The target is a 4Fe-4S ferredoxin-type domain-containing protein from Thermoplasmatales.

Target sequence: MSGDGVQKKGTYCKSDASGVIPRVDPAKCEAKGECVKVCPYEVFEIRPRTSSEISGLNFLGRIKARAHGNRIAGTPGLDRCHSCSDCVTACPEKAIRLEPRN

Starting minibinder sequence: SEVREMVRLLERISYAYDNNDREEAIKLAKRLAELLAKRGKERLAEYLYYSFRDHFDEVDEAFVEAYKEVMRLKNQ

Computed backbone of the complex, before any changes:
């Protein structure tokens, strides 16, 4: 069992177009991983927060981050994004916004 | 509702803390502690209040625990 090649959910996005890509808001993200589950192109990965992802938070933001393990949904696979916005819909904290690629 | 007040207190405590307004932060932490104690969380309430009053630079752990309890109540 490889454990790392398993498709999470769905094998497609609704959109082929790509005017937009996801950005995760460090103040809202609680690292619940719904974006990882819904994205068939492995755009997202739950990982430890960087120091800039902590230092930009106010006190409550740092407290929330600690309460959820100081992890965040990173976007290492952003180049694979198909701009379908399923991750935006799936995020229970509404922490993901779509931004223009350009 | 009272749970909404507790959520707003978390935000107000954070704002006061970020602005180094110690007296306001302690006052608001005391109010949140009173609400927690009313709901049977007396040990957490004491921990929260005395951390802000007596250990102002070391409040993170107590505030994380208070945050978790308030979110638990919000999600009931």
């Amino acid at each position: 069992m490889s454990g790392d090649g398993v498709q999470k959910k769905g094998t497609y996005c609704k959109s082929d177009a790509s005017g937009v890509i996801p950005r995760v808001d460090p103040a809202k993200c609680e690292a619940k991983g719904e974006c990882v589950k819904v994205c068939p192109y492995e755009v997202f990965e739950i990982r430890p927060r960087t120091s800039s992802e902590i230092s930009g938070l106010n006190f409550l933001g740092r407290i929330k981050a600690r309460a959820h393990g100081n992890r965040i949904a990173g976007t290492p696979g952003l180049d694979r994004c198909h701009s379908c916005s399923d991750c935006v819909t799936a995020c229970p904290e509404k922490a993901i916004r779509l931004e223009p690629r350009n | 509702s009272e749970v909404r007040e507790m959520v707003r207190l978390l935000e107000r405590i954070s704002y006061a803390y970020d602005n180094n307004d110690r007296e306001e932060a302690i006052k608001l932490a005391k109010r949140l502690a009173e609400l927690l104690a009313k709901r049977g969380k007396e040990r957490l309430a004491e921990y929260l209040y005395y951390s802000f009053r007596d250990h102002f630079d070391e409040v993170d752990e107590a505030f994380v625990e208070a945050y978790k309890e308030v979110m638990r109540l919000k999600n009931q």

Every structure and every verdict on binding here came from computation, not from measurement.

The first variant combined the changes S14D and F63P. In the starting design, S14 on binder helix 1 lay against target F59 and L60 and formed a hydrogen bond with the L60 backbone, while F63 on binder helix 4 rested on target F59 and I63. Predicted affinity fell sharply. The model could not place the binder with confidence, so there were no new contacts to interpret. Either change could have been responsible: aspartate brings a charge next to hydrophobic side chains, and proline both removes an aromatic ring and tends to break a helix. The starting sequence remained the working design.

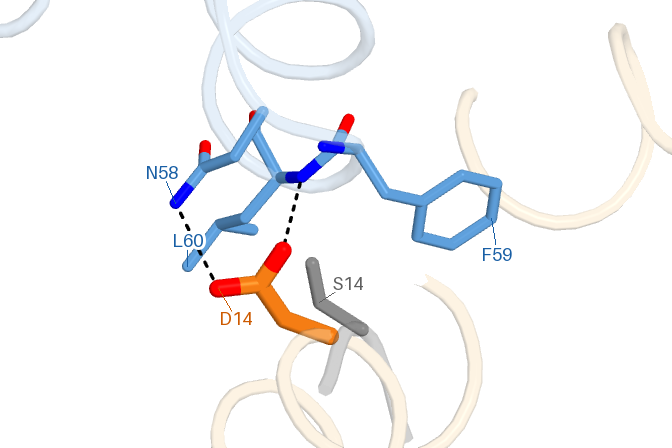
S14D is shown near target N58, F59 and L60, with the old side chain in gray, the new one in orange and the target's residues in blue. Each close-up shows one of several predicted models, with close polar atoms joined by dashes; a bond that most other predictions lack is treated as absent in the text.

The next variant paired D60N with Y67M, both on helix 4. Binder D60 had touched target I63, and the ring of binder Y67 had lain against target I63, K64 and A67. The pair was computed to be strongly unfavorable, and no reliable binding arrangement emerged. Asparagine keeps roughly the shape of aspartate without its charge, whereas methionine replaces a flat, rigid ring with a flexible chain. With both made together, their effects could not be separated.

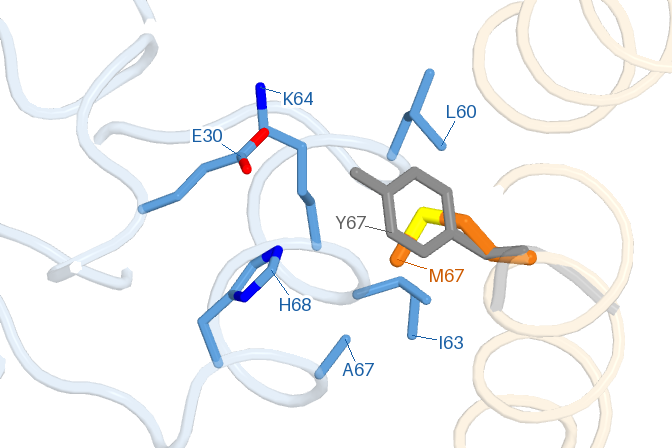
Y67M is shown with target E30, L60, I63, K64, A67 and H68.

Y67L then altered the tyrosine alone, the residue that had covered target I63, K64 and A67. This variant was far inferior by the score, and its position on the target was uncertain. Leucine is hydrophobic and well suited to a helix, so greasiness alone was apparently not enough here. It is shorter than tyrosine and has neither a flat face nor a hydroxyl, and it probably could not span the same stretch of target helix.

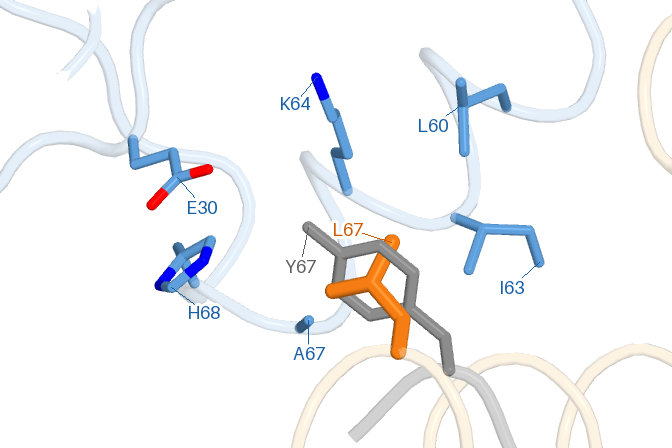
Y67L is shown among target E30, L60, I63, K64, A67 and H68.

With Y67Q, a polar side chain took the place of the same ring beside target I63, K64 and A67. Predicted affinity again dropped steeply, and the model found no convincing way to dock the binder. Glutamine can form hydrogen bonds, as tyrosine can, but it offers little nonpolar surface. A likely reading was that a polar tip could not make up for losing the ring's packing.

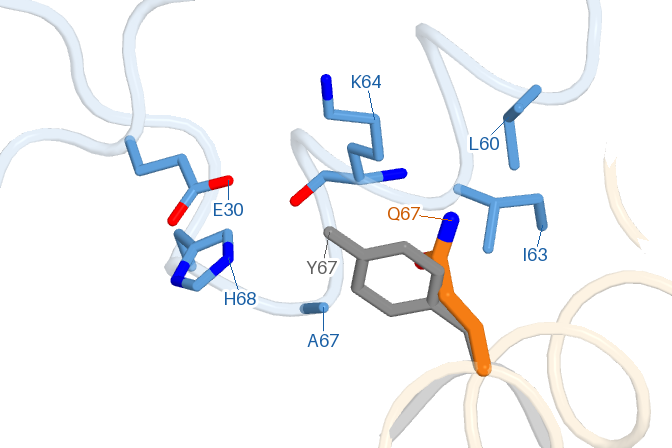
Y67Q, laid onto the earlier design's pose, is shown with target E30, L60, I63, K64, A67 and H68.

On helix 1, the change D18H replaced an aspartate that had touched target N58 and F59 and was hydrogen bonded to the F59 backbone. The result was computed to be highly unfavorable, with no dependable model of the complex. Target F59 lies where a loop runs into a helix. Backbone NH groups at the start of a helix often lack partners, and a small, negatively charged carboxylate suits them well. Histidine, larger and usually neutral, probably could not fill that role.

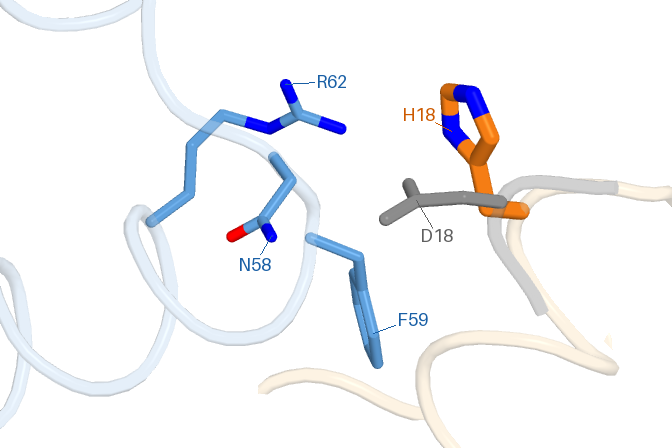
D18H is shown beside target N58, F59 and R62.

Y67W put a larger aromatic group where the tyrosine had met target I63, K64 and A67. By the score it was much inferior to the working design, and the binder could not be positioned reliably. Being aromatic was therefore not sufficient either. Tryptophan is wider than tyrosine and carries its polar group in a different place. Taken with leucine and glutamine, it suggested that the site depended on tyrosine's particular shape, perhaps together with its hydroxyl.

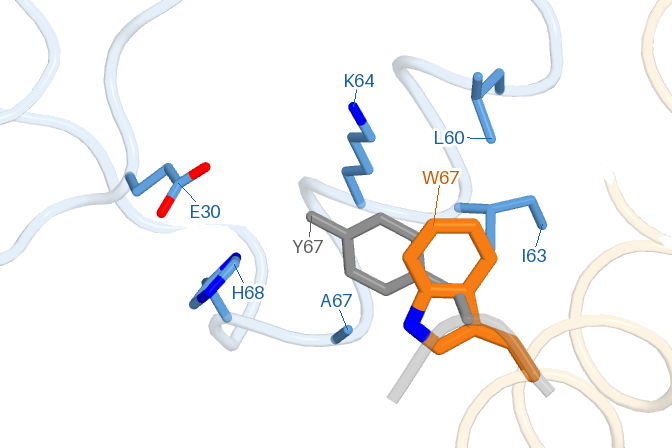
Y67W is shown with target E30, L60, I63, K64, A67 and H68 around it.

S14M and D18Y were made together, one turn apart on helix 1. The serine had been hydrogen bonded to the backbone of target L60 and the aspartate to that of target F59, and both had touched F59. Predicted affinity fell a long way, leaving no trustworthy bound structure. Larger, more hydrophobic residues might seem a good match for phenylalanine and leucine, but reaching a backbone demands a close approach. The added bulk and the loss of the small polar groups probably prevented it, although the share due to each change was unknown.

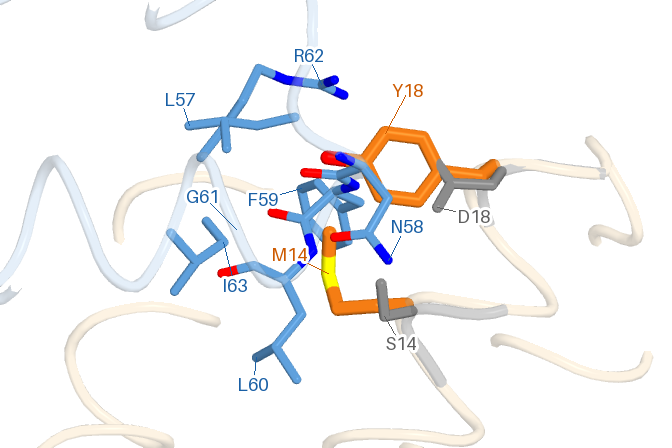
S14M and D18Y, laid onto the earlier design's pose, are shown with target L57 through I63, including N58, F59 and L60.

Another variant joined E11W on helix 1 to F63Y on helix 4. Binder E11 had only grazed target L60, whereas binder F63 had been seated on target F59 and I63. This combination was computed to be very unfavorable. The new tryptophan made no consistent contact with the target, and the new tyrosine still lay on F59 and I63. Elsewhere, binder D60 gained a salt bridge to target R62, but binder S14 lost its hydrogen bond to the target L60 backbone. Either substitution may have nudged the binder out of alignment, and the extra salt bridge evidently did not compensate.

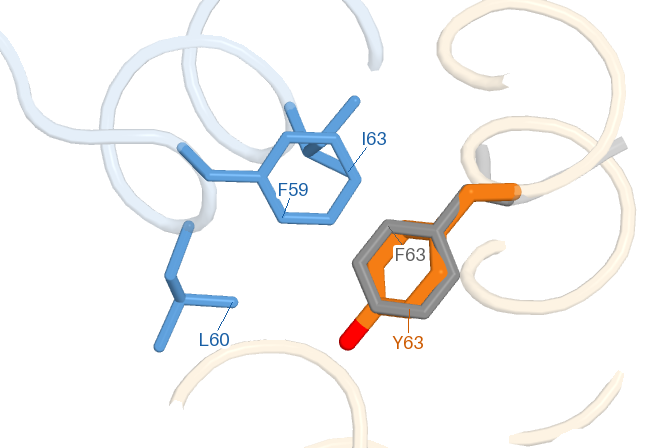
F63Y is shown against target F59, L60 and I63.

F63I with Y67D replaced both aromatic residues on the binding face of helix 4. The phenylalanine had contacted target F59 and I63, and the tyrosine target I63, K64 and A67. The variant was far inferior by the score, and no well-defined complex was predicted. Aspartate is short and charged, a poor substitute for a ring on a largely nonpolar surface, and the earlier replacements of Y67 made it a plausible cause. Isoleucine, which branches close to the backbone, may also have fitted badly, but it was not tested alone.

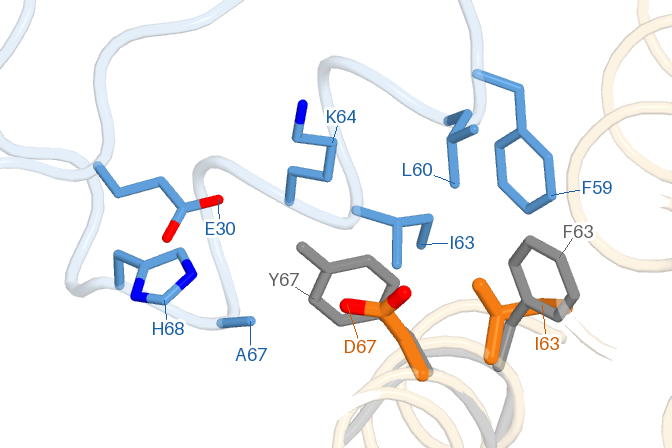
Y67D and F63I, laid onto the earlier design's pose, are shown with target E30, F59, L60, I63, K64, A67 and H68.

D18I offered a hydrophobic side chain in place of the aspartate that had touched target N58 and bonded to the backbone of target F59. Predicted affinity dropped heavily, and the binder's placement was again unresolved. Isoleucine has no side-chain atom that can form a hydrogen bond. As with histidine, the simplest inference was that this position needed a compact partner for the target backbone more than extra packing against the phenylalanine.

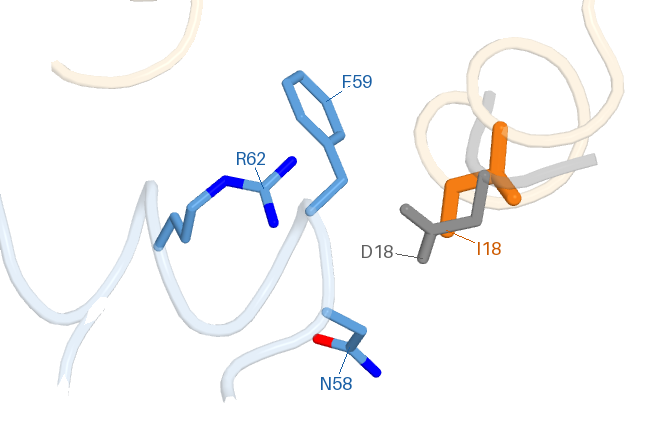
D18I is shown next to target N58, F59 and R62.

The changes E11K and F63L revisited the glutamate that had brushed target L60 and the phenylalanine that had rested on target F59 and I63. The variant was inferior by the score, though less drastically than those before it. Lysine now lay against L60, leucine kept the contacts with F59 and I63, and binder D60 also reached target F59. However, binder S14 lost its backbone hydrogen bond, and binder D18 no longer touched target N58. The added packing seemed not to repay a looser hold by helix 1, though which change caused that was unclear.

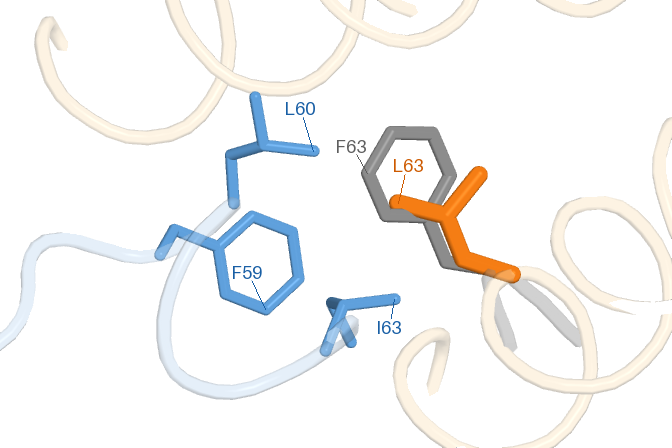
F63L is shown with target F59, L60 and I63.

D18H appeared again, this time with K68Y. The aspartate had engaged target N58 and F59, and the lysine on helix 4 had touched target A67. The pair was computed to be strongly unfavorable and gave no credible docked structure. Since D18H alone had produced the same kind of result, it was enough to account for this one. Tyrosine at binder position 68 did not rescue it, and little more could be learned about that change.

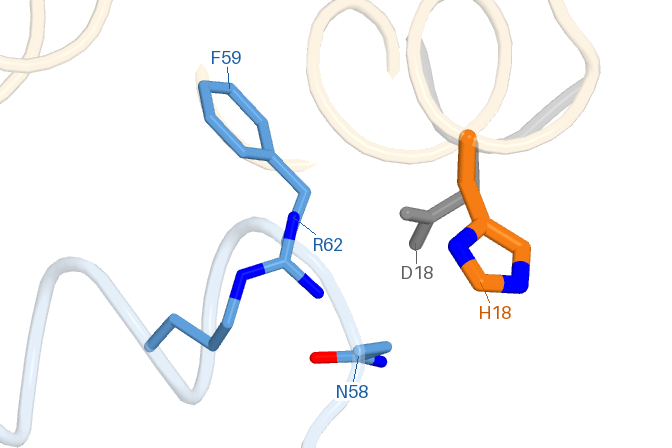
D18H is shown with target N58, F59 and R62 nearby.

Next came E61D, which shortened a side chain on helix 4 by one methylene group while keeping its charge. The glutamate had made only marginal contact with target R66. Predicted affinity rose, and this variant became the working design. The aspartate formed a salt bridge with R66. Because it was the only change, the gain could be assigned to it. The shorter, less flexible side chain probably held its carboxylate in a better position to meet the arginine.

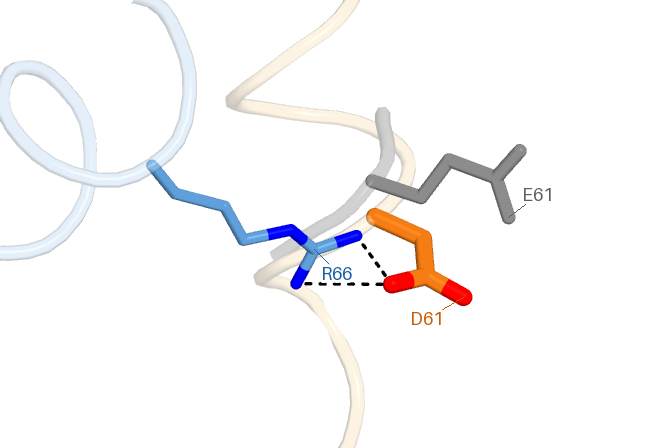
E61D is shown with target R66.

On that background, D60E and F63W each enlarged a residue on helix 4. Binder D60 had touched target I63, and binder F63 had touched target F59 and I63. The variant was much inferior to the working design by the score, and the model settled on no convincing complex. Both side chains faced the same target isoleucine, so the extra volume may have crowded the interface, but neither could be singled out. The working design, with D61, was retained.

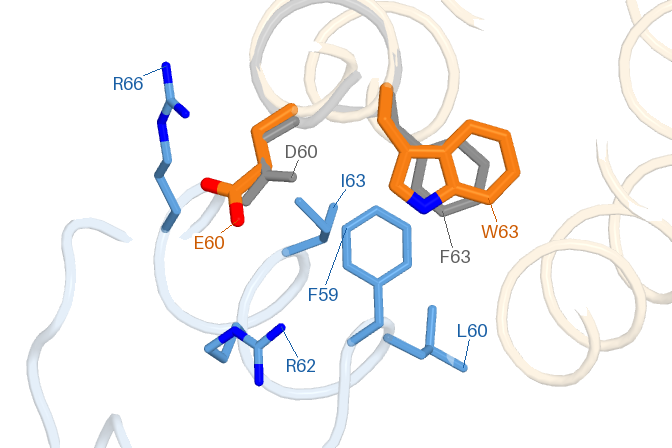
D60E and F63W are shown with target F59, L60, R62, I63 and R66.

I26V and F63M were then added to the working design. I26, on binder helix 2, had made no regular contact with the target, while F63 had lain on target F59 and I63. The combination was computed to be favorable, and both changes were carried forward. Valine stayed clear of the target, and methionine preserved the contacts with F59 and I63. Binder L10 now packed against target L60, while binder Y67 gave up a contact with L60 and gained a hydrogen bond to target H68. A slender, flexible methionine may have let the helices settle more closely than the rings or branched side chains tried there. The valine could also have acted through the binder's own packing, so the credit belonged to the pair.

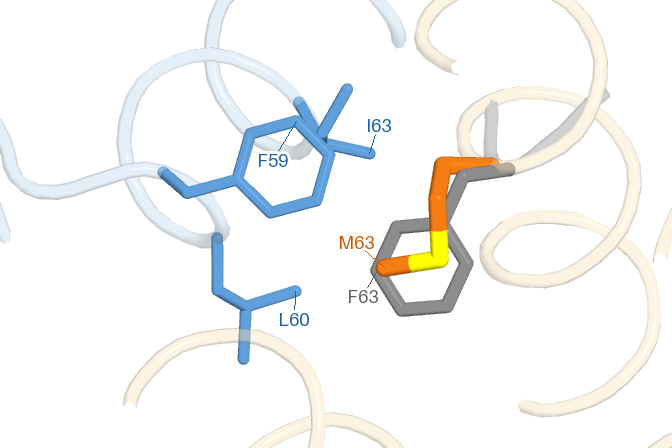
F63M is shown against target F59, L60 and I63.

K68R exchanged one long, positively charged residue for another where the binder had touched target A67. Predicted affinity was essentially unchanged, and the working design kept its lysine. Arginine made the same contact with A67 and added no others. An alanine side chain offers nothing for a charged tip to pair with, which probably left the two residues equivalent.

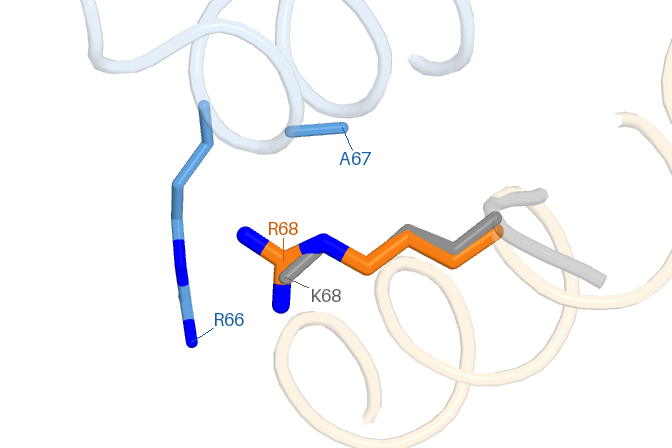
K68R is shown near target R66 and A67.

The best design overall carried I26V, E61D and F63M. It was far superior to the starting design by the score, and its interface was predicted with confidence.

Final sequence: SEVREMVRLLERISYAYDNNDREEAVKLAKRLAELLAKRGKERLAEYLYYSFRDHFDEVDDAMVEAYKEVMRLKNQ

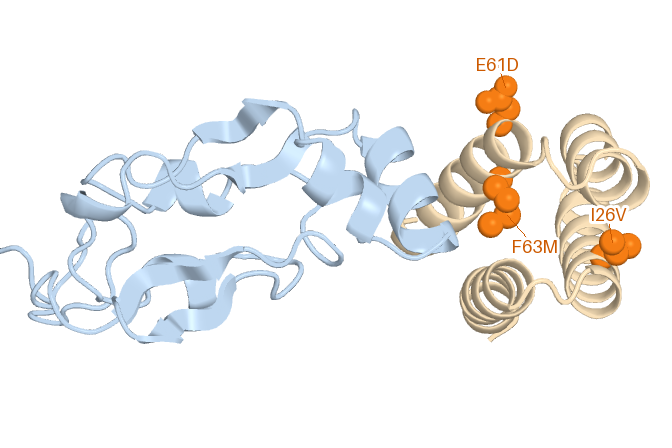
The whole final complex is shown with the target in pale blue, the binder in pale orange and the side chains that differ from the start as orange spheres.

The predictions favored a binder that gripped the target's helical patch of F59, L60, I63 and A67 between helices 1 and 4. On helix 1, they favored small polar residues, S14 and D18, bonded to the backbone of target L60 and F59, with binder L10 and Y17 packing alongside. The evidence was direct for D18 and more circumstantial for S14, which was never changed alone.

On helix 4, the predictions favored tyrosine at position 67, lying across target I63, K64 and A67 and bonding to target H68. They also favored aspartate at 61 to pair with target R66, and a hydrophobic residue at 63, with methionine in the best design. Binder V59, D60 and V64 completed the packing, and position 68 accepted lysine or arginine. The changes to avoid, by these predictions, were replacing Y67 or D18, disturbing the backbone hydrogen bonds of helix 1 and, less certainly, adding bulk around target F59 and I63.